The target is a dienelactone hydrolase domain-containing protein from Burkholderiales, or possibly one domain of it: MPVTSTQRILVAQQFVRFGFGEHIEAGAPFYSADFLTQELTTTEVQAVLSVVERFNAFSGGAVAGAIERFRGRVRSWRFGRAGAPVLVVTLPYWTHQVEEEPLGAPTGTLITDQDHLALVEELRQLFVKDLDVLKFEPYPGVAHSWAAWWR

The starting design is a 94-residue minibinder: SLKARLKRLKRRNPNLSPRTRKALEEIIAFVKELEAKGYSPEEVVQKKNAKVDEIAAKYPNDPEIKKLIKGVDRAALFSLLPAMGFPDDEDERR

Predicted starting complex, target first:
Amino acid sequence: MPVTSTQRILVAQQFVRFGFGEHIEAGAPFYSADFLTQELTTTEVQAVLSVVERFNAFSGGAVAGAIERFRGRVRSWRFGRAGAPVLVVTLPYWTHQVEEEPLGAPTGTLITDQDHLALVEELRQLFVKDLDVLKFEPYPGVAHSWAAWWR
Amino acid sequence: SLKARLKRLKRRNPNLSPRTRKALEEIIAFVKELEAKGYSPEEVVQKKNAKVDEIAAKYPNDPEIKKLIKGVDRAALFSLLPAMGFPDDEDERR
């Protein structure tokens, strides 16, 4: 079902109202309680991306479509801005990680070390090769997470 | 529903100042009334914006009110998802 112009305008208004587009200094504000500290489902982040249509090489619609194949294969997303768009993906726990944290039982789906590496590389190829992401690297502010950074 | 999302926001924030808690309760009551009257999610969000702006204008320099308003606006954004045809995936939305 196509998104109406009224729906698009309202979503964009709410997105701006809760802080997308605010200037974020590198580092701490990006991790604050404002925007990127809250996890989004794949559906939620797709809705946000669909209204952030363009920023240089970034296309919100293209990104929203491209991440669909990871639904159910990743735990969550975060979206924000440090000048340019940043998309953070949080991965499932994997076997090696569980062995290094013996007191904590994960609540999500476990995957093998091999599946973890394959998932990271699949994400890297998508973001860097197909979506013009400048960097795809571990995100130090959130455990088990990688950040796709556009210019 | 926006009412449900705002009640969740209130539960997740038990230590709000009395002013901020009262503001959130006013917003919840307003949204509840609109949804009971049968307004669409889009209409509820539009009318909520005016109510929230009114509260923001009363307390323009209160950082806790500013943070609340951002949380309310986030809740409003995601209350529109079912009306936009996105799936209502309970496993992913809670």

The site centers on a target helix that presents hydrophobic Leu10, Val11, Phe15 and Phe18 alongside polar Gln7, Gln14 and Arg17. The binder lays its third and fourth helices against it and reaches a neighboring stretch, from the target's Gln38 to Val48, with its fourth helix and tail. All structures and outcomes here are computed, not measured. Each variant is built on the best design so far, called the working design.

## E42K and D73N

What is modeled first is E42K with D73N, and the pair appears to impair binding. In the starting design, the binder's Glu42 hydrogen-bonds to the target's Gln7, and its Asp73 forms a salt bridge with the target's Arg17. One charge is reversed and the other removed, but the variant has no reliable pose to show which matters.

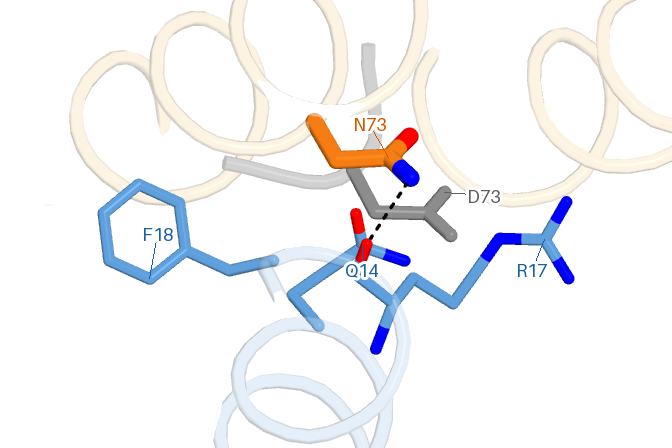
D73N beside the target's Gln14, Arg17 and Phe18, with the old side chain gray, the new one orange and target residues blue. Each close-up shows one of several predicted models, with close polar atoms joined by dashes; the text goes by what most predictions agree on, which may be fewer bonds.

## M84T and P87R

M84T with P87R probably makes a worse binder. The binder's Met84 lies against the target's Val3, Gln7 and Val11, while its Pro87 only grazes the target's Thr43. Short, branched threonine may lack methionine's reach, though the uncertain placement leaves that a guess.

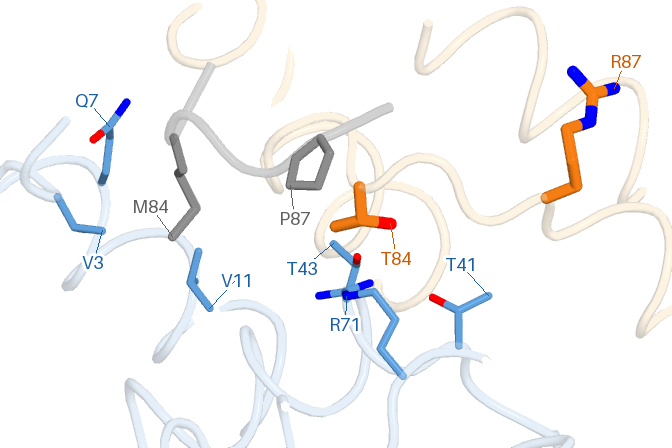
M84T and P87R, overlaid on the earlier pose, near the target's Gln7, Val11 and Thr43.

## K3Y and D73Y

Under K3Y and D73Y, predicted binding is worse, and the binder finds no convincing position. Its Lys3 has no lasting contact to lose. Suspicion therefore falls on binder position 73, where a large tyrosine may fit poorly beside the target's Arg17 and Phe18.

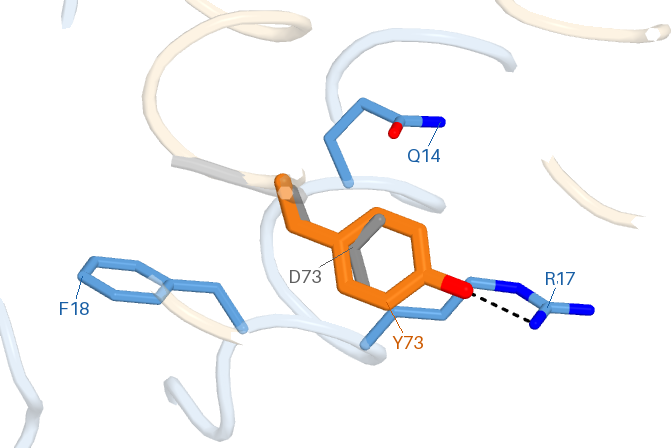
D73Y with the target's Gln14, Arg17 and Phe18.

## R5Y and L77K

Against the working design, R5Y with L77K is predicted to bind less well. The binder's Arg5 makes no regular contact, but its Leu77 nestles among the target's Val11, Gln14, Phe15 and Phe18. Burying a charge in such an oily patch is costly, a plausible reason that no clear pose emerges.

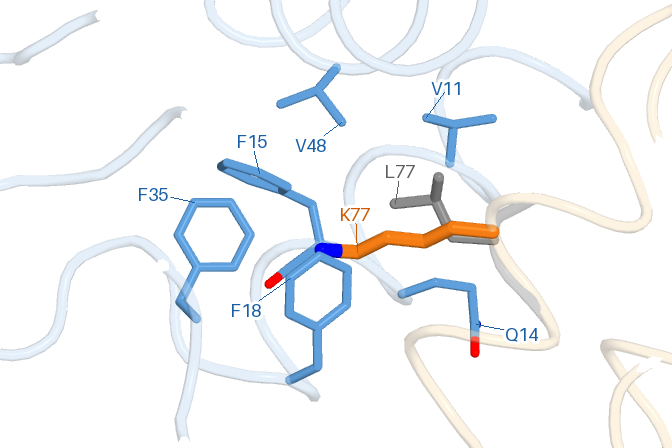
L77K, overlaid on the earlier pose, among the target's Val11, Gln14, Phe15 and Phe18.

## K48A, V52F, D53R and A76R

Here the model takes K48A, V52F, D53R and A76R together, and they appear to weaken binding. The binder's Lys48 and Ala76 meet the target's Gln14, while its Val52 brushes the target's Arg17 and its Asp53 pairs with that charge. New arginines could repel Arg17, and alanine gives up the lysine's hydrogen bond, but the pose is too doubtful to confirm either effect.

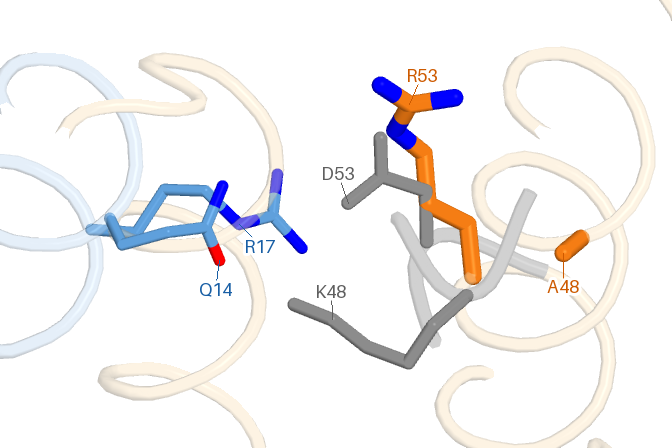
K48A and D53R, overlaid on the earlier pose, beside the target's Gln14 and Arg17.

## K67E, R74N, L77I and E92H

Combining K67E, R74N, L77I and E92H is probably neutral for binding. The binder shifts, and its position 67 stays out of steady contact. Its Asn74 keeps the target's Phe18 and reaches Phe35, but loses the hydrogen bond to Gln38. The binder's Ile77 retains only the target's Gln14 and Phe15, and its His92 gives up a salt bridge to the target's Arg71.

New packing elsewhere, including the binder's Leu80 on the target's Val11, may offset these losses. The starting design remains the working design.

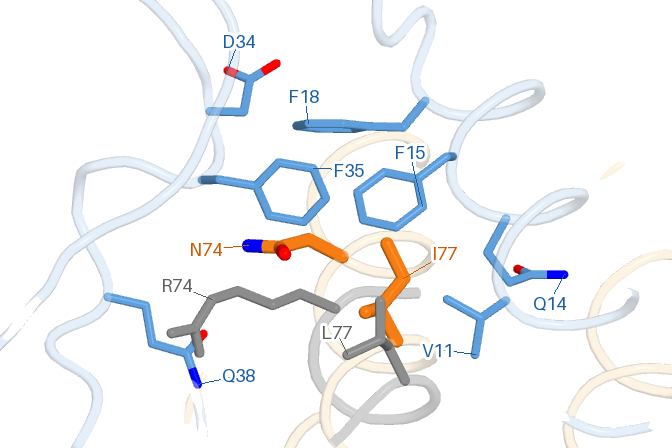
L77I and R74N with the target's Gln14, Phe15, Phe18, Phe35 and Gln38.

## K3Y, Q46M, D73Y and F78M

With K3Y, Q46M, D73Y and F78M, computed binding is worse. This repeats the earlier tyrosine pair while also altering the binder's Gln46, which rests on the target's Leu10, and its Phe78, which covers the target's Leu40, Glu44 and Val48. The methionines do not restore a dependable pose, and their own effects stay unknown.

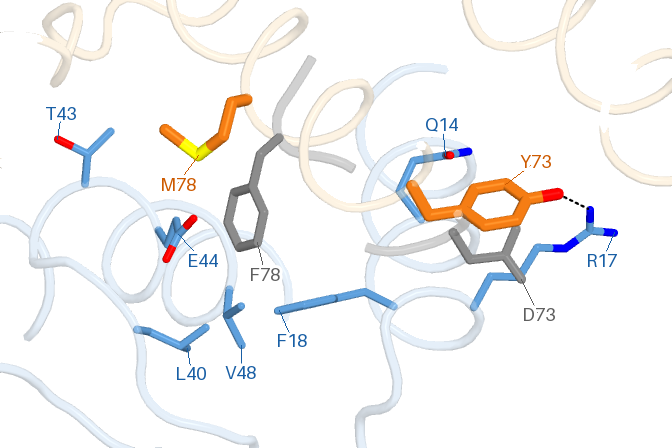
D73Y and F78M near the target's Arg17, Phe18, Leu40, Glu44 and Val48.

## D73Q and M84L

Relative to the working design, D73Q with M84L comes out worse in the prediction. Glutamine cannot keep the salt bridge to the target's Arg17, and branched leucine may sit less comfortably than methionine against the target's Gln7 and Val11. With the complex unresolved, neither mutation can be singled out.

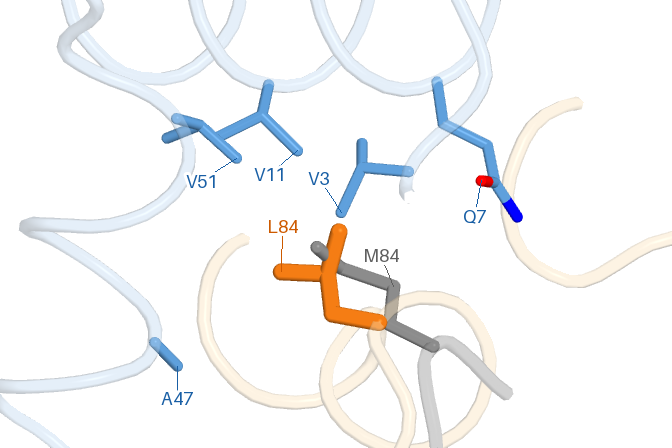
M84L near the target's Val3, Gln7 and Val11.

## K48R, K67N, D73Y and E92F

This variant models K48R, K67N, D73Y and E92F, which together appear to hurt binding and leave its geometry uncertain. Binder position 48 stays positive near the target's Arg17, position 67 has no steady contact to lose, and position 92 can no longer pair with the target's Arg71. D73Y has accompanied a predicted decline each time, though never alone.

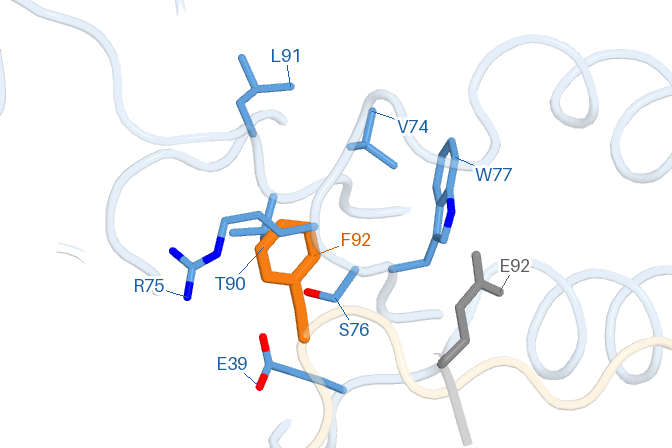
E92F, overlaid on the earlier pose, near the target's Glu39, Arg75 and Trp77.

## K70I and F78Q

K70I with F78Q probably makes a better binder. The binder's Lys70 packed against the target's Phe18 and formed a salt bridge with Glu22, whereas isoleucine only skims them and Gln38. At binder position 78, glutamine replaces phenylalanine's packing with a hydrogen bond to the target's Glu44.

An amide may suit that acidic neighbor better than a ring does, although the lost contacts make the gain hard to explain fully. Both mutations enter the working design.

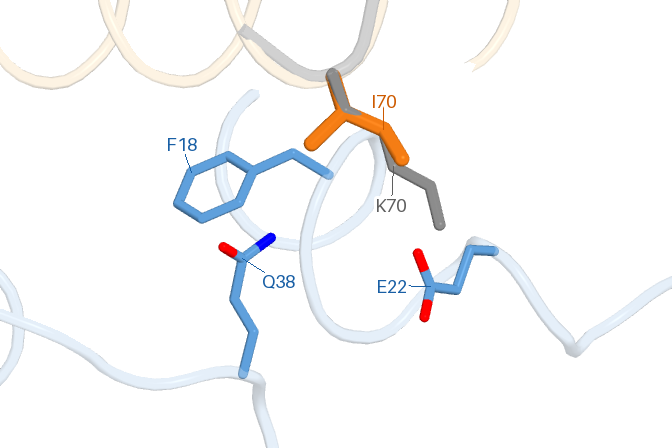
K70I, with the old binder overlaid on the new pose, near the target's Phe18, Glu22 and Gln38.

## R74L and D89Y

Under R74L and D89Y, binding is expected to be worse. In the updated working design, the binder's Arg74 leans on the target's Phe18, hydrogen-bonds to the Glu39 backbone and forms a salt bridge with Glu44. Leucine can make neither polar interaction, which may be why the pose becomes unreliable. The binder's Asp89 only lightly touches the target's Thr43, but tyrosine adds considerable bulk there.

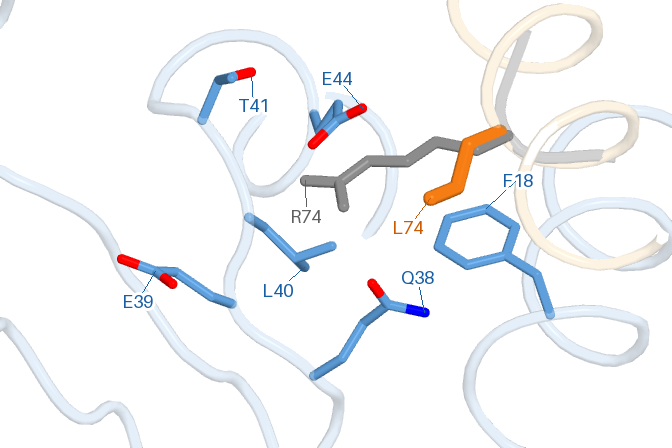
R74L, overlaid on the earlier pose, with the target's Phe18, Glu39 and Glu44.

## D53N, D73W, F86A and P87E

Compared with the working design, D53N, D73W, F86A and P87E give far worse predicted binding, with no trustworthy pose. Both binder aspartates that pair with the target's Arg17 disappear at once. Alanine also removes the ring lying on the target's Thr43, Gln46 and Ala47, while the neighboring binder proline becomes an acid. The damage may be cumulative.

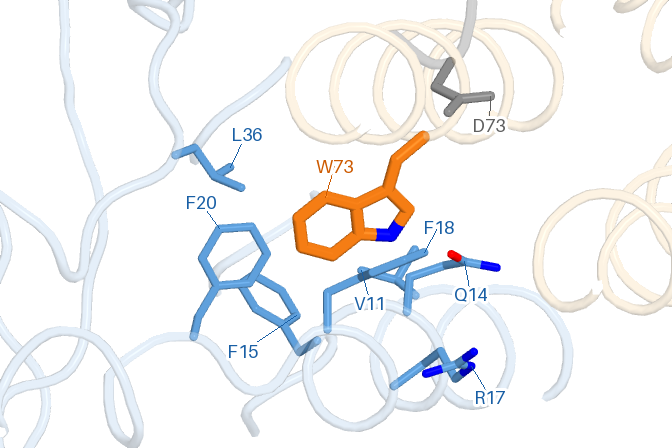
D73W near the target's Gln14, Phe15, Arg17 and Phe18.

## E42I, I70T, F86N and E92H

Modeled together, E42I, I70T, F86N and E92H appear to impair binding severely. Isoleucine cannot keep the hydrogen bond to the target's Gln7, threonine changes a marginal contact, and asparagine offers little nonpolar surface to the target's Ala47. E92H also appeared in the neutral variant, so the other mutations may matter more, but no settled pose separates them.

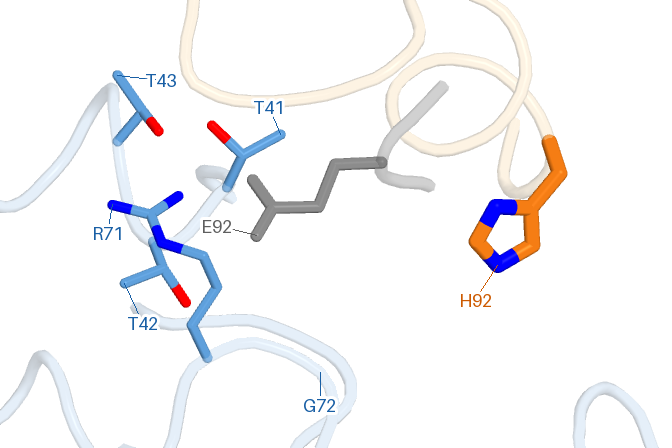
E92H, overlaid on the earlier pose, near the target's Thr41, Thr42 and Arg71.

## N49D and V52Q

N49D with V52Q probably makes a much worse binder. The binder's Asn49 hydrogen-bonds to the target's Gln14 and Arg17, and its Val52 just reaches Arg17. An acid near arginine looks attractive, but aspartate lacks asparagine's side-chain hydrogen-bond donor and could repel the binder's own Asp53. The variant cannot be placed with confidence, so the cause stays open.

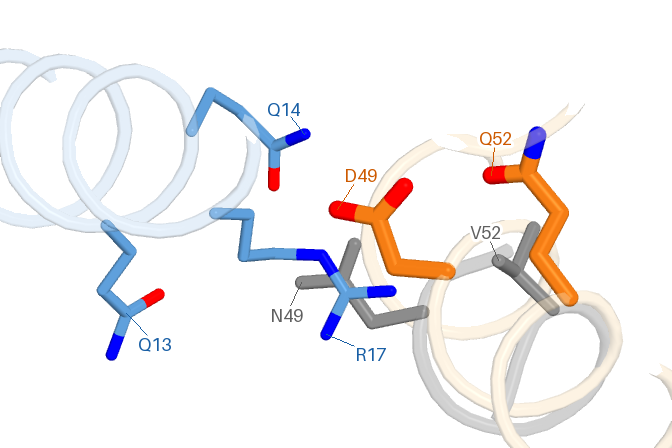
N49D and V52Q, overlaid on the earlier pose, beside the target's Gln14 and Arg17.

## D73H and L77F

Under D73H and L77F, predicted binding is better. The binder's His73 gives up the salt bridge to the target's Arg17 but still packs against it, and gains hydrogen bonding to Gln14. The binder's Phe77 keeps leucine's contacts with the target's Val11, Gln14 and Phe18 and extends to Phe15 and Glu44.

Fuller packing of this hydrophobic patch may outweigh the lost charge pair, and the hydrogen bonds lost elsewhere to the target's Gln7 and Arg17. The two mutations share the credit, and both are carried forward.

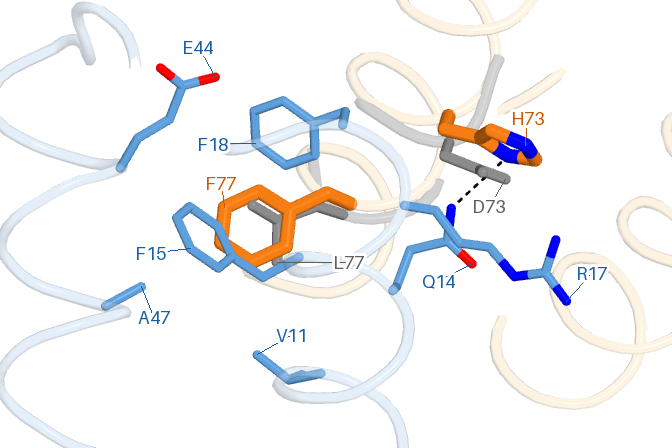
L77F and D73H with the target's Val11, Gln14, Phe15, Arg17 and Phe18.

## I70F, R74Q, F86K and D89A

Set against the working design, I70F, R74Q, F86K and D89A are predicted to bind far worse, without a credible pose. A larger ring replaces the isoleucine now resting on the target's Phe18 and Gly21, and glutamine forfeits the salt bridge to the target's Glu44. Lysine brings charge toward the target's Ala47, and alanine trims a contact with Thr43. Any of these could contribute.

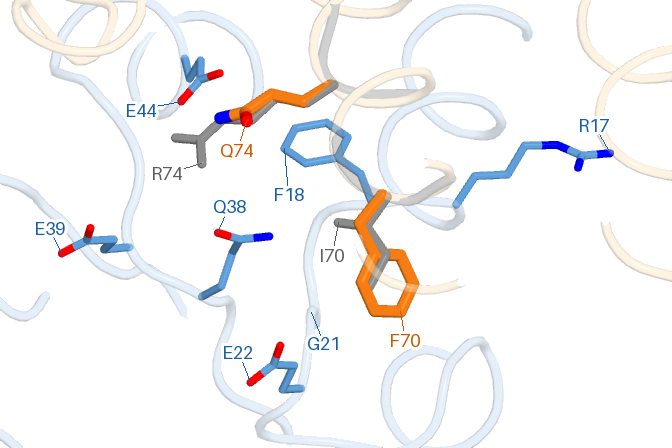
R74Q and I70F, overlaid on the earlier pose, near the target's Phe18, Gly21 and Glu44.

## N15G, G71A, P82A and F86M

What is modeled here is N15G, G71A, P82A and F86M, and the set appears to enhance binding greatly. Binder positions 15, 71 and 82 make no steady target contact before or after. At binder position 86, phenylalanine touched the target's Gln46 and Ala47, while flexible methionine meets Met1, Thr43 and Ala47. The binder's Leu81 and Pro87 also engage the target's Thr43, and its Met84 reaches the target's Pro2, although some contacts with Gln14 fade.

Alanine favors helices more than glycine or proline does, so G71A and P82A may steady the fourth helix. No mutation is isolated, and all four are kept.

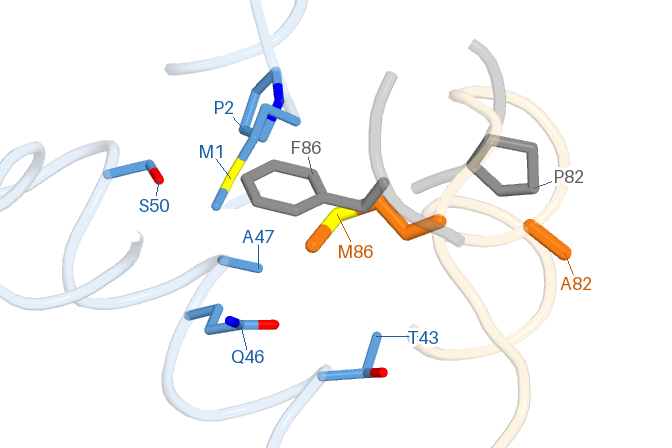
F86M and P82A near the target's Met1, Pro2, Thr43, Gln46 and Ala47.

## What this target wants

The best design overall carries N15G, K70I, G71A, D73H, L77F, F78Q, P82A and F86M. It is predicted to bind far better than the start, with a confidently modeled interface.

Its sequence is: SLKARLKRLKRRNPGLSPRTRKALEEIIAFVKELEAKGYSPEEVVQKKNAKVDEIAAKYPNDPEIKKLIIAVHRAAFQSLLAAMGMPDDEDERR

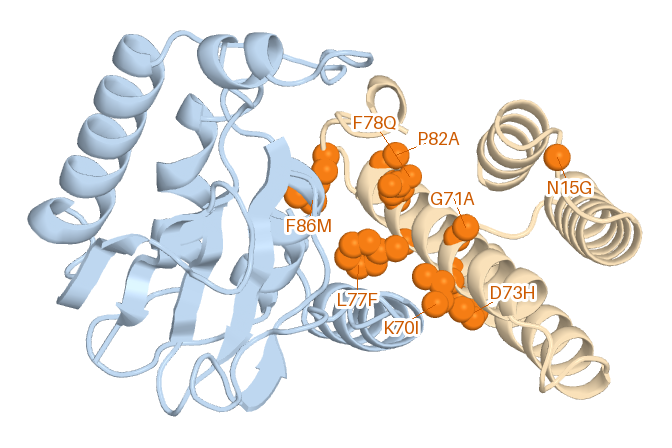
The final complex, with the target pale blue, the binder pale orange and side chains that differ from the start as orange spheres.

The predictions favor a hydrophobic center, with the binder's Phe77, Leu80 and Met84 around the target's Val11, and Phe77 extending to Phe15 and Phe18. The binder's Ile70 covers the other contact at the target's Phe18 and Gly21, while its Leu81 and Met86 cover the target's Thr43 and Ala47. Behind these contacts, helix-friendly alanines at binder positions 71 and 82 may help.

Around that center, the models favor matched polar partners. The binder's Arg74 and Gln78 meet the target's Glu44, its Lys48 meets the target's Gln14, and its Asp89 pairs with the target's Arg71. The target's Arg17 takes a salt bridge from the binder's Asp53 and packing from its Asn49 and His73, so position 73 need not be acidic.

The predictions argue against a charge at binder position 77, tyrosine or tryptophan at 73, small or polar residues at 86, and losing the acid at 53. They also discourage replacing Arg74 once it pairs with the target's Glu44. Each warning is tentative, because every variant changes more than one residue.